# Fitting a minibinder to a Rap1a immunity protein

How does a small protein cover exposed aromatic rings while satisfying the charges around them? That is the problem on this mostly helical face of a Rap1a immunity protein domain-containing protein from Alphaproteobacteria. All structures and binding outcomes here are computed, not measured.

The target: MRKTLIFTLAAMGLATVAAADSHMASGYSAKDLLQPCFDADNDARDGIFAEIECEQYMLGFVGALKAAGAMDGICLPEQNVADEVRWSYMRWIHESYTARTKLAAEDAVFGSLKDNFGCSN

The starting minibinder: MTKEKLLELFEEFLEKHPNAPEKRKMAKRMMKRLRADDGVSLDDGSFLLFKLLFMEGDEEFVEELMEEVEK

Modelled complex:
Amino acid sequence: MRKTLIFTLAAMGLATVAAADSHMASGYSAKDLLQPCFDADNDARDGIFAEIECEQYMLGFVGALKAAGAMDGICLPEQNVADEVRWSYMRWIHESYTARTKLAAEDAVFGSLKDNFGCSN
Amino acid sequence: MTKEKLLELFEEFLEKHPNAPEKRKMAKRMMKRLRADDGVSLDDGSFLLFKLLFMEGDEEFVEELMEEVEK
């Protein structure tokens, strides 16, 4: 009987599930982030506040990745980083809207960075 | 197939927006593509409409449209 093999594997499986739940605890979805990123292009006064909201999220996220050493394979532009990341995010969501709007914002931004700013060599 | 439903969604949208020339122009462009059997593509035109609708508070229409397109 091979019941002794199950004890160790079952414990590791439960830990993996618990880690997944932490992403959903934020409550800030990729859809929630999308609105200020679009509204940043509005010429009205509210566009300035939306621009700050979207771009500060993006810059803070990139800063956290750099601090954690998690930028492997991601090559951001040397200028206009916040604006380039914002536009790439909006297009990335549009490419698969139904699935991508259900992601946590941090997972969506990370996915868009990997897909749109992959190092060329 | 979703073609007839997509055209119905755009017709309802046009009825709700009689005085929105940019929205109407883009919606009519997408409907013309649908009638020519090209389908609704995720090109620059659809992205610009998608962005305009979110900026103007029509995100519920975007959700209905994208659910139908991505079937």
């Amino acid at each position: 009987m091979r019941k002794t093999l199950i004890f160790t594997l079952a414990a590791m499986g439960l830990a993996t599930v618990a880690a997944a739940d932490s992403h959903m605890a934020s409550g800030y979805s990729a859809k929630d982030l999308l609105q200020p990123c679009f509204d940043a292009d509005n010429d009205a006064r509210d566009g300035i506040f939306a621009e700050i909201e979207c771009e500060q999220y993006m810059l803070g996220f990139v800063g956290a990745l750099k601090a954690a050493g998690a930028m492997d394979g991601i090559c951001l532009p040397e200028q206009n980083v916040a604006d380039e990341v914002r536009w790439s995010y909006m297009r990335w969501i549009h490419e698969s809207y139904t699935a991508r709007t259900k992601l946590a914002a941090e997972d969506a931004v990370f996915g868009s960075l990997k897909d749109n700013f992959g190092c060329s060599n | 197939m979703t073609k007839e439903k997509l055209l119905e969604l755009f017709e309802e949208f046009l009825e709700k927006h009689p005085n929105a020339p940019e929205k109407r122009k883009m919606a009519k462009r997408m409907m013309k593509r649908l009638r020519a059997d090209d389908g609704v593509s995720l090109d620059d035109g659809s992205f610009l409409l998608f962005k305009l609708l979110f900026m103007e508070g029509d995100e519920e229409f975007v959700e209905e449209l994208m659910e139908e397109v991505e079937k």

The binder's helices 3 and 4 face the site. We compare each mutant with the parent, meaning the best design so far.

## 1. E63Q

Binder E63, on helix 4, forms a salt bridge with target K31 and rests against target Y97. With glutamine here, predicted affinity decreases sharply. No reliable binding pose emerges. The amide keeps the shape but drops the charge, perhaps leaving K31 without a partner.

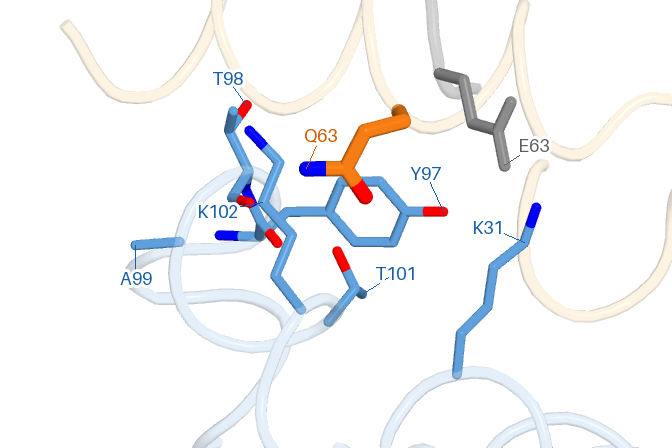
E63Q overlaid on the parent's pose near target K31 and Y97, with the old side chain gray, the new one orange and target residues blue. In every panel, a dashed line is a polar contact in that particular model; a bond that most other predictions lack is treated as absent in the text.

## 2. E67N

One turn along, E67 only grazes target T98. The asparagine mutant is far inferior by the score and cannot be placed with confidence. So faint a contact does not explain the loss.

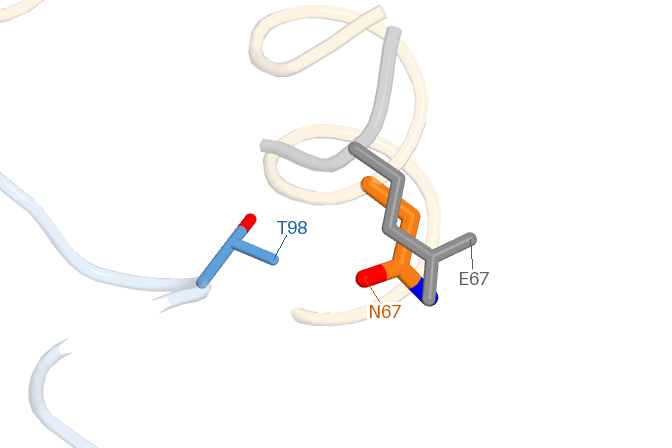
E67N overlaid on the parent's pose, beside target T98.

## 3. E63V

Valine replaces the glutamate that reaches target K31 and Y97. This is predicted to destabilize the complex severely, and the pose becomes uncertain. Valine cannot pair with lysine, and its branching may also sit poorly in a helix.

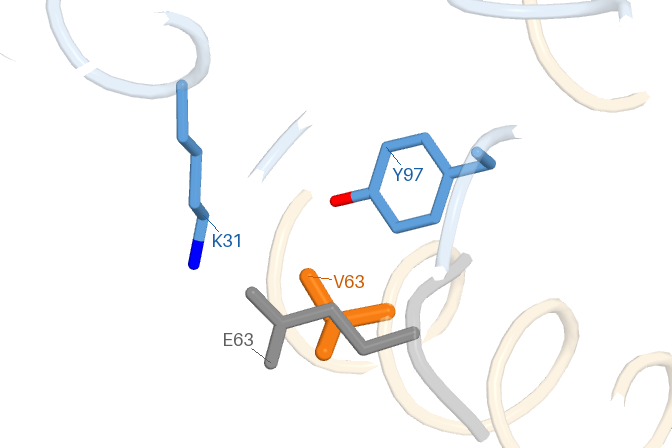
E63V overlaid on the parent's pose, with target K31 and Y97.

## 4. E63A

Now we trim the same partner of target K31 and Y97 to alanine. Predicted affinity decreases steeply, with no dependable pose. Alanine suits helices, so the missing contacts seem a likelier cause than helix strain.

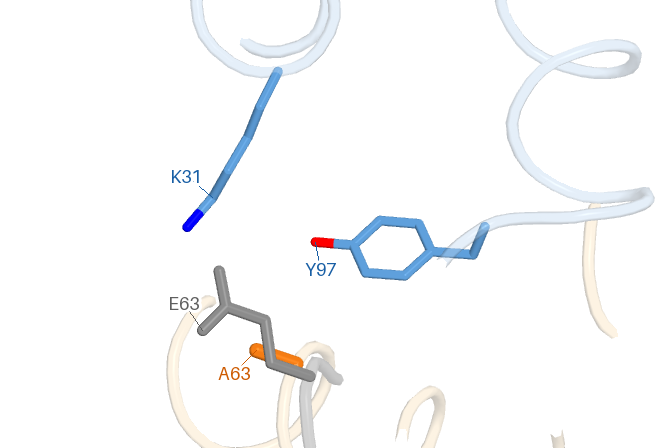
E63A overlaid on the parent's pose, with target K31 and Y97.

## 5. F50I and E67K

F50, on helix 3, nestles among target L34, F38, H94 and Y97, while E67 brushes target T98. By the score, this mutant is far inferior. Its placement is unresolved. Losing a flat ring could matter, as could reversing a charge, and we cannot separate the two.

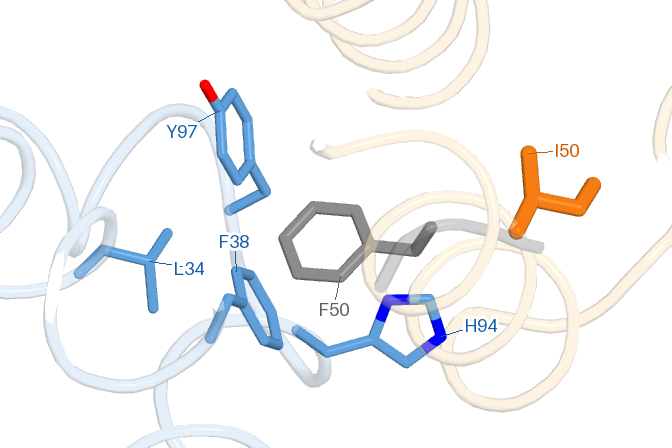
F50I overlaid on the parent's pose, among target L34, F38, H94 and Y97.

## 6. F47Q and E67Q

Glutamine replaces both F47, which lies against target F38, W87, M90, R91 and H94, and E67, at the fringe near target T98. Together they are predicted to destabilize the complex greatly. No trustworthy pose remains. An amide is plausibly poor cover for that largely nonpolar patch, though E67Q may contribute.

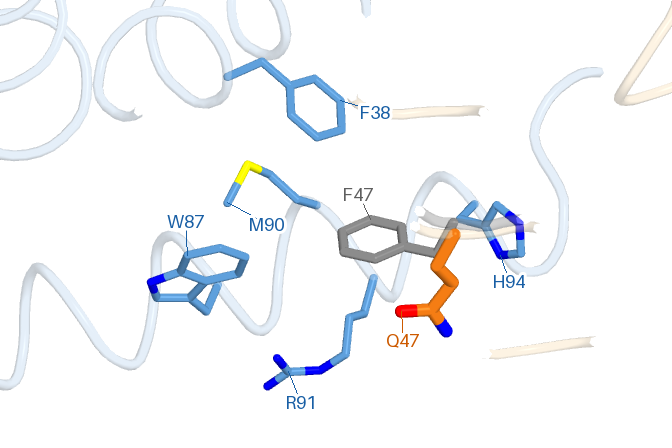
F47Q among target F38, W87, M90, R91 and H94.

## 7. F47V

This time F47 alone changes, in its niche by target F38, W87 and M90. We see a large decrease in predicted affinity, and no settled pose. Valine is hydrophobic, but probably too short to span the patch.

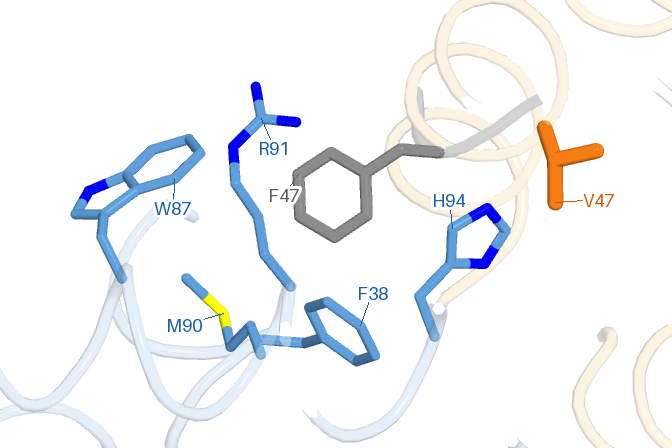
F47V overlaid on the parent's pose, with target F38, W87, M90, R91 and H94.

## 8. E63D and E70V

E63 pairs with target K31. E70, late in helix 4, touches target S96 and hydrogen-bonds to T98 and to the backbone of Y97 and T98. The double mutant is far inferior by the score, and its pose is in doubt. Aspartate has less reach and valine's side chain cannot hydrogen-bond, so either could be responsible.

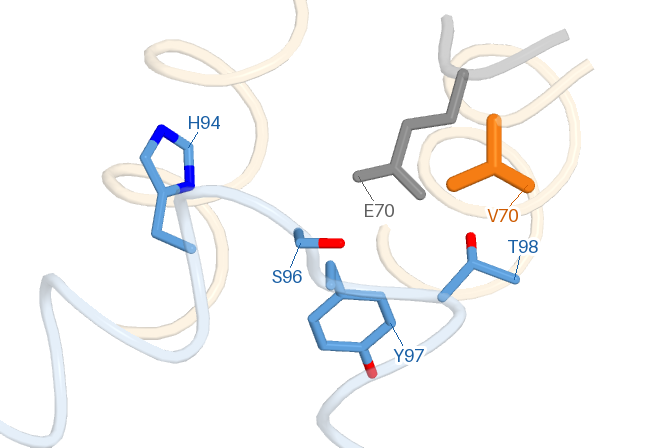
E70V overlaid on the parent's pose, near target S96, Y97 and T98.

## 9. F47L and K51M

F47 covers the patch around target W87. One turn away, K51 lies along target F38 and W87 and forms a salt bridge with D41. Predicted affinity decreases.

L47 reaches only target R91 and H94, and M51 only F38. Binder E59 gains a salt bridge with target K31, but binder L42 leaves target H94 and E95, and binder F54 loses a backbone hydrogen bond to target Q35. Thinner packing and the missing D41 pairing probably outweigh the gain.

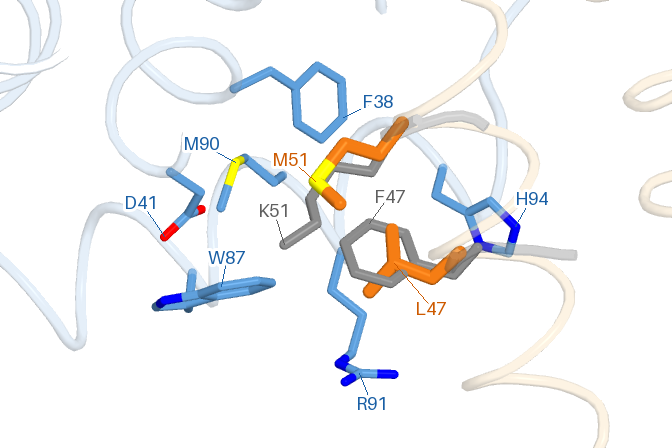
F47L and K51M with target F38, D41, W87, M90, R91 and H94.

## 10. E67M

Methionine takes over from the glutamate that skims target T98. The complex is predicted to be strongly destabilized, and no convincing pose appears. Similar length is apparently not enough, though the contacts do not say why.

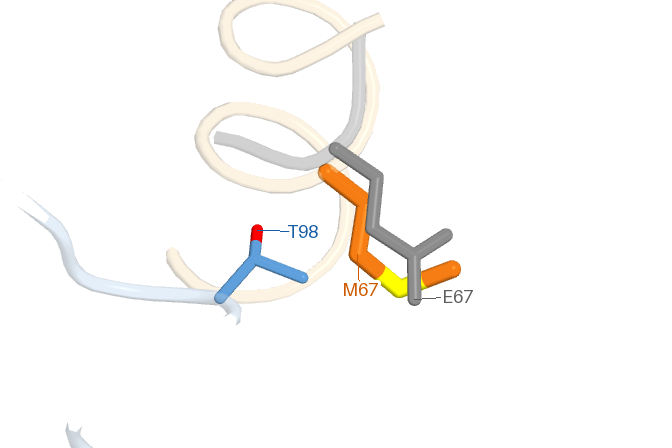
E67M overlaid on the parent's pose, beside target T98.

## 11. F47L and M66L

Leucine replaces F47, in the patch around target W87, and M66, which leans from helix 4 onto target Y97. This mutant proves far inferior by the score, with no secure placement. Both positions stay hydrophobic, so shape may be the issue at either one.

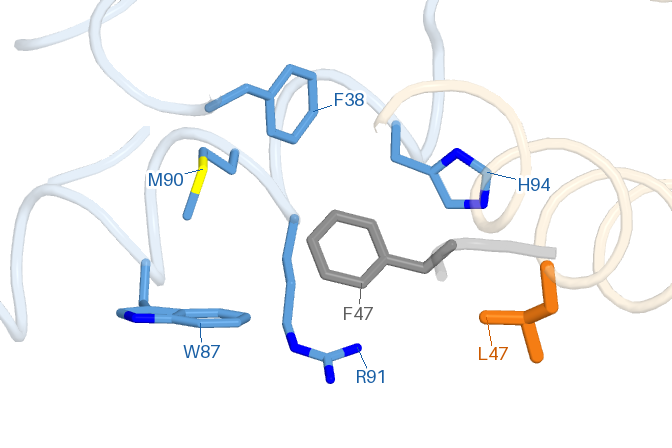
F47L overlaid on the parent's pose, with target F38, W87, M90, R91 and H94.

## 12. E67S

Here E67, in marginal contact with target T98, becomes serine. Predicted affinity decreases markedly, and the pose is unreliable. Three different single replacements now behave alike, suggesting that this glutamate supports the binder's helix or its charge balance.

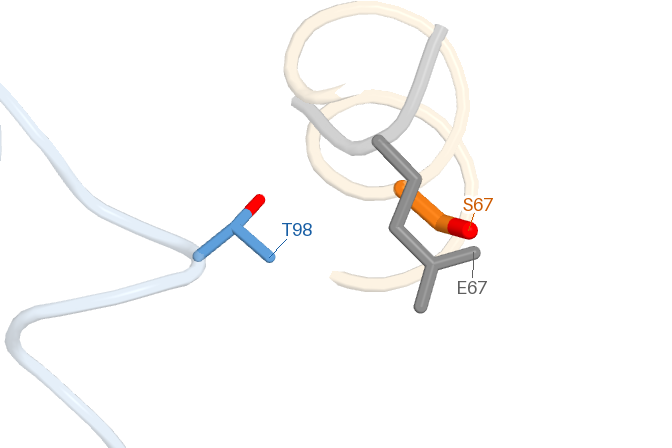
E67S overlaid on the parent's pose, beside target T98.

## 13. L14I and E63F

L14, on helix 1, has no lasting contact with the target, whereas E63 engages target K31 and Y97. Predicted affinity increases greatly, and this mutant becomes the parent.

Neither new side chain touches the target consistently. Instead, binder E59 pairs with target K31 and binder D43 with target R91, while binder L42 leaves target H94 and E95. The binder may have settled into a better electrostatic fit. So E63 is dispensable in this setting, but we cannot credit either mutation alone.

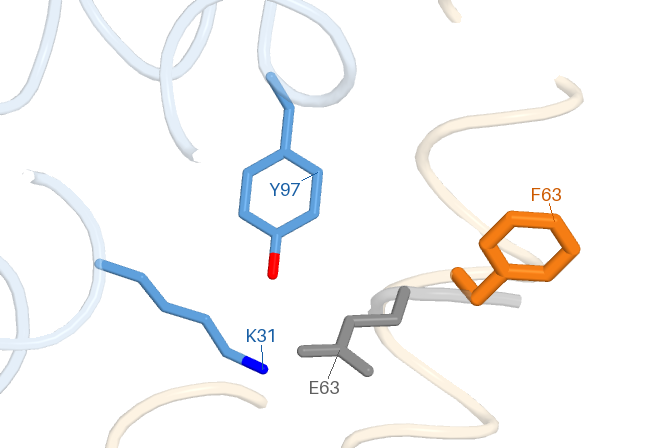
E63F with target K31 and Y97.

## 14. D44H

In the new parent, D44 on helix 3 shares target R91 with D43. Histidine at 44 is predicted to destabilize the complex substantially. It makes no persistent target contact, probably because a mostly neutral ring cannot replace a carboxylate's attraction to arginine.

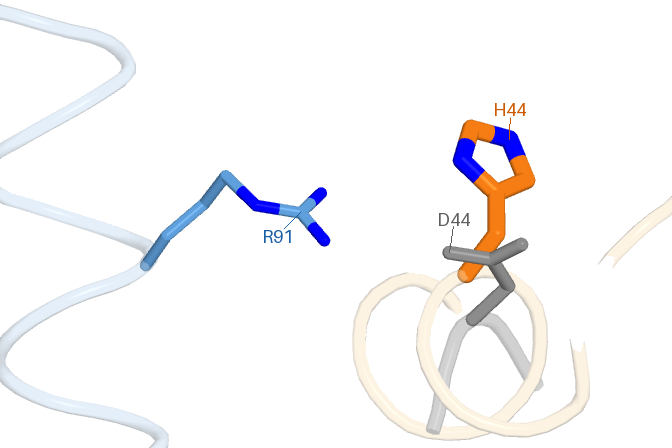
D44H beside target R91.

## 15. F50H

We return to F50, surrounded by target L34, F38, H94 and Y97. The histidine mutant is superior by the score, and we carry it forward.

H50 gives up target L34, keeps F38, H94 and Y97, and adds a hydrogen bond to H94. Binder V69 now meets target H94 too. Histidine likely suits this spot because it preserves a flat ring while offering a polar partner.

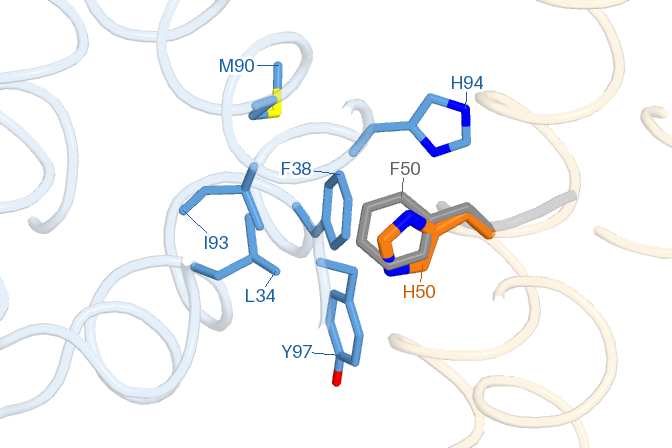
F50H among target L34, F38, H94 and Y97.

## 16. V69Y

V69, on helix 4, sits against target H94. With tyrosine, predicted affinity decreases. Y69 still touches that histidine, but binder D43 loses its salt bridge with target R91. The extra bulk may shift the binder without adding partners.

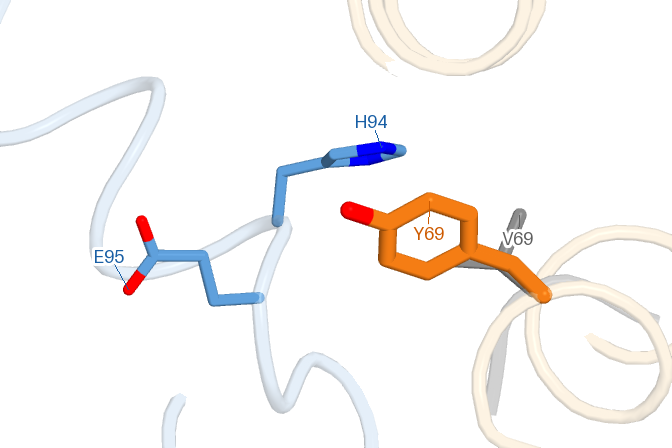
V69Y near target H94 and E95.

## 17. D43T and F47M

D43 pairs with target R91, and F47 spans target F38, W87, M90, R91 and H94. The pair of mutations is predicted to destabilize the complex.

T43 has no stable target contact, and M47 keeps every partner except F38. Binder D44 also loses target R91, binder K51 loses its packing against target D41, and binder M66 leaves target H94. Lost charge pairing and a missing ring may both contribute.

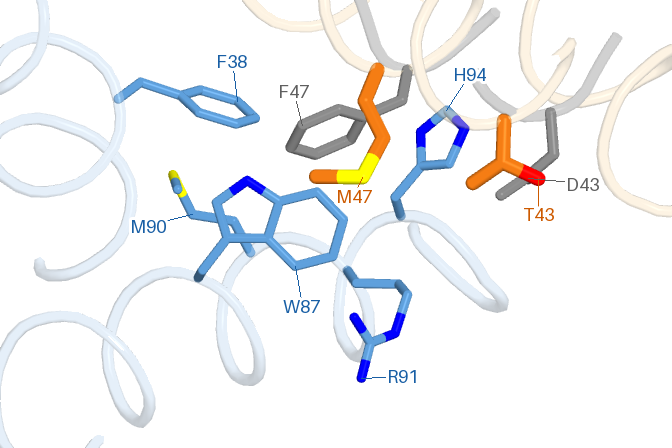
F47M and D43T with target F38, W87, M90, R91 and H94.

## What this target wants

The best design is mutant 15, carrying L14I, F50H and E63F. It is far superior to the start by the score, and its interface is modelled with confidence.

Its sequence: MTKEKLLELFEEFIEKHPNAPEKRKMAKRMMKRLRADDGVSLDDGSFLLHKLLFMEGDEEFVFELMEEVEK

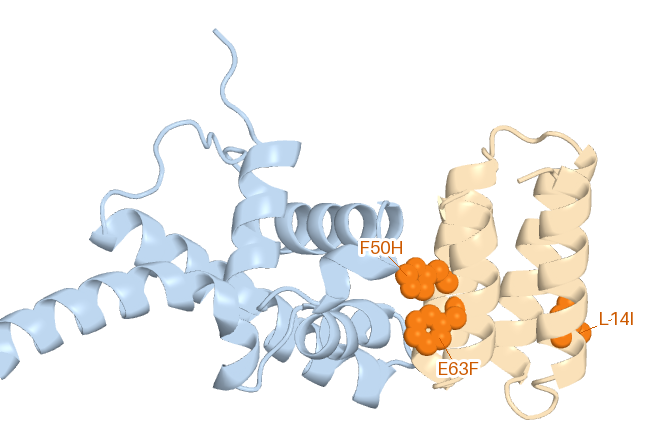
The final complex, with the target pale blue, the binder pale orange and the side chains that differ from the start as orange spheres.

The predictions favor a row of rings on binder helix 3: phenylalanine at 47 for the patch around target F38 and W87, and histidine at 50 to hydrogen-bond with target H94. Binder F54, never varied, continues the row over target L34, F38 and Y97. From helix 4, V62, M66 and a compact V69 cover target Y97 and H94.

Around this core, the favored design matches charges: binder D43 and D44 with target R91, binder K51 with target D41, and binder E59 with target K31. Binder E70 supplies hydrogen bonds around target T98.

The predictions argue against nonaromatic side chains at binder position 47, tyrosine at 69, and replacing D44 or the seemingly peripheral E67. Giving up E63 is favored only as phenylalanine alongside L14I, where E59 takes over the target's lysine.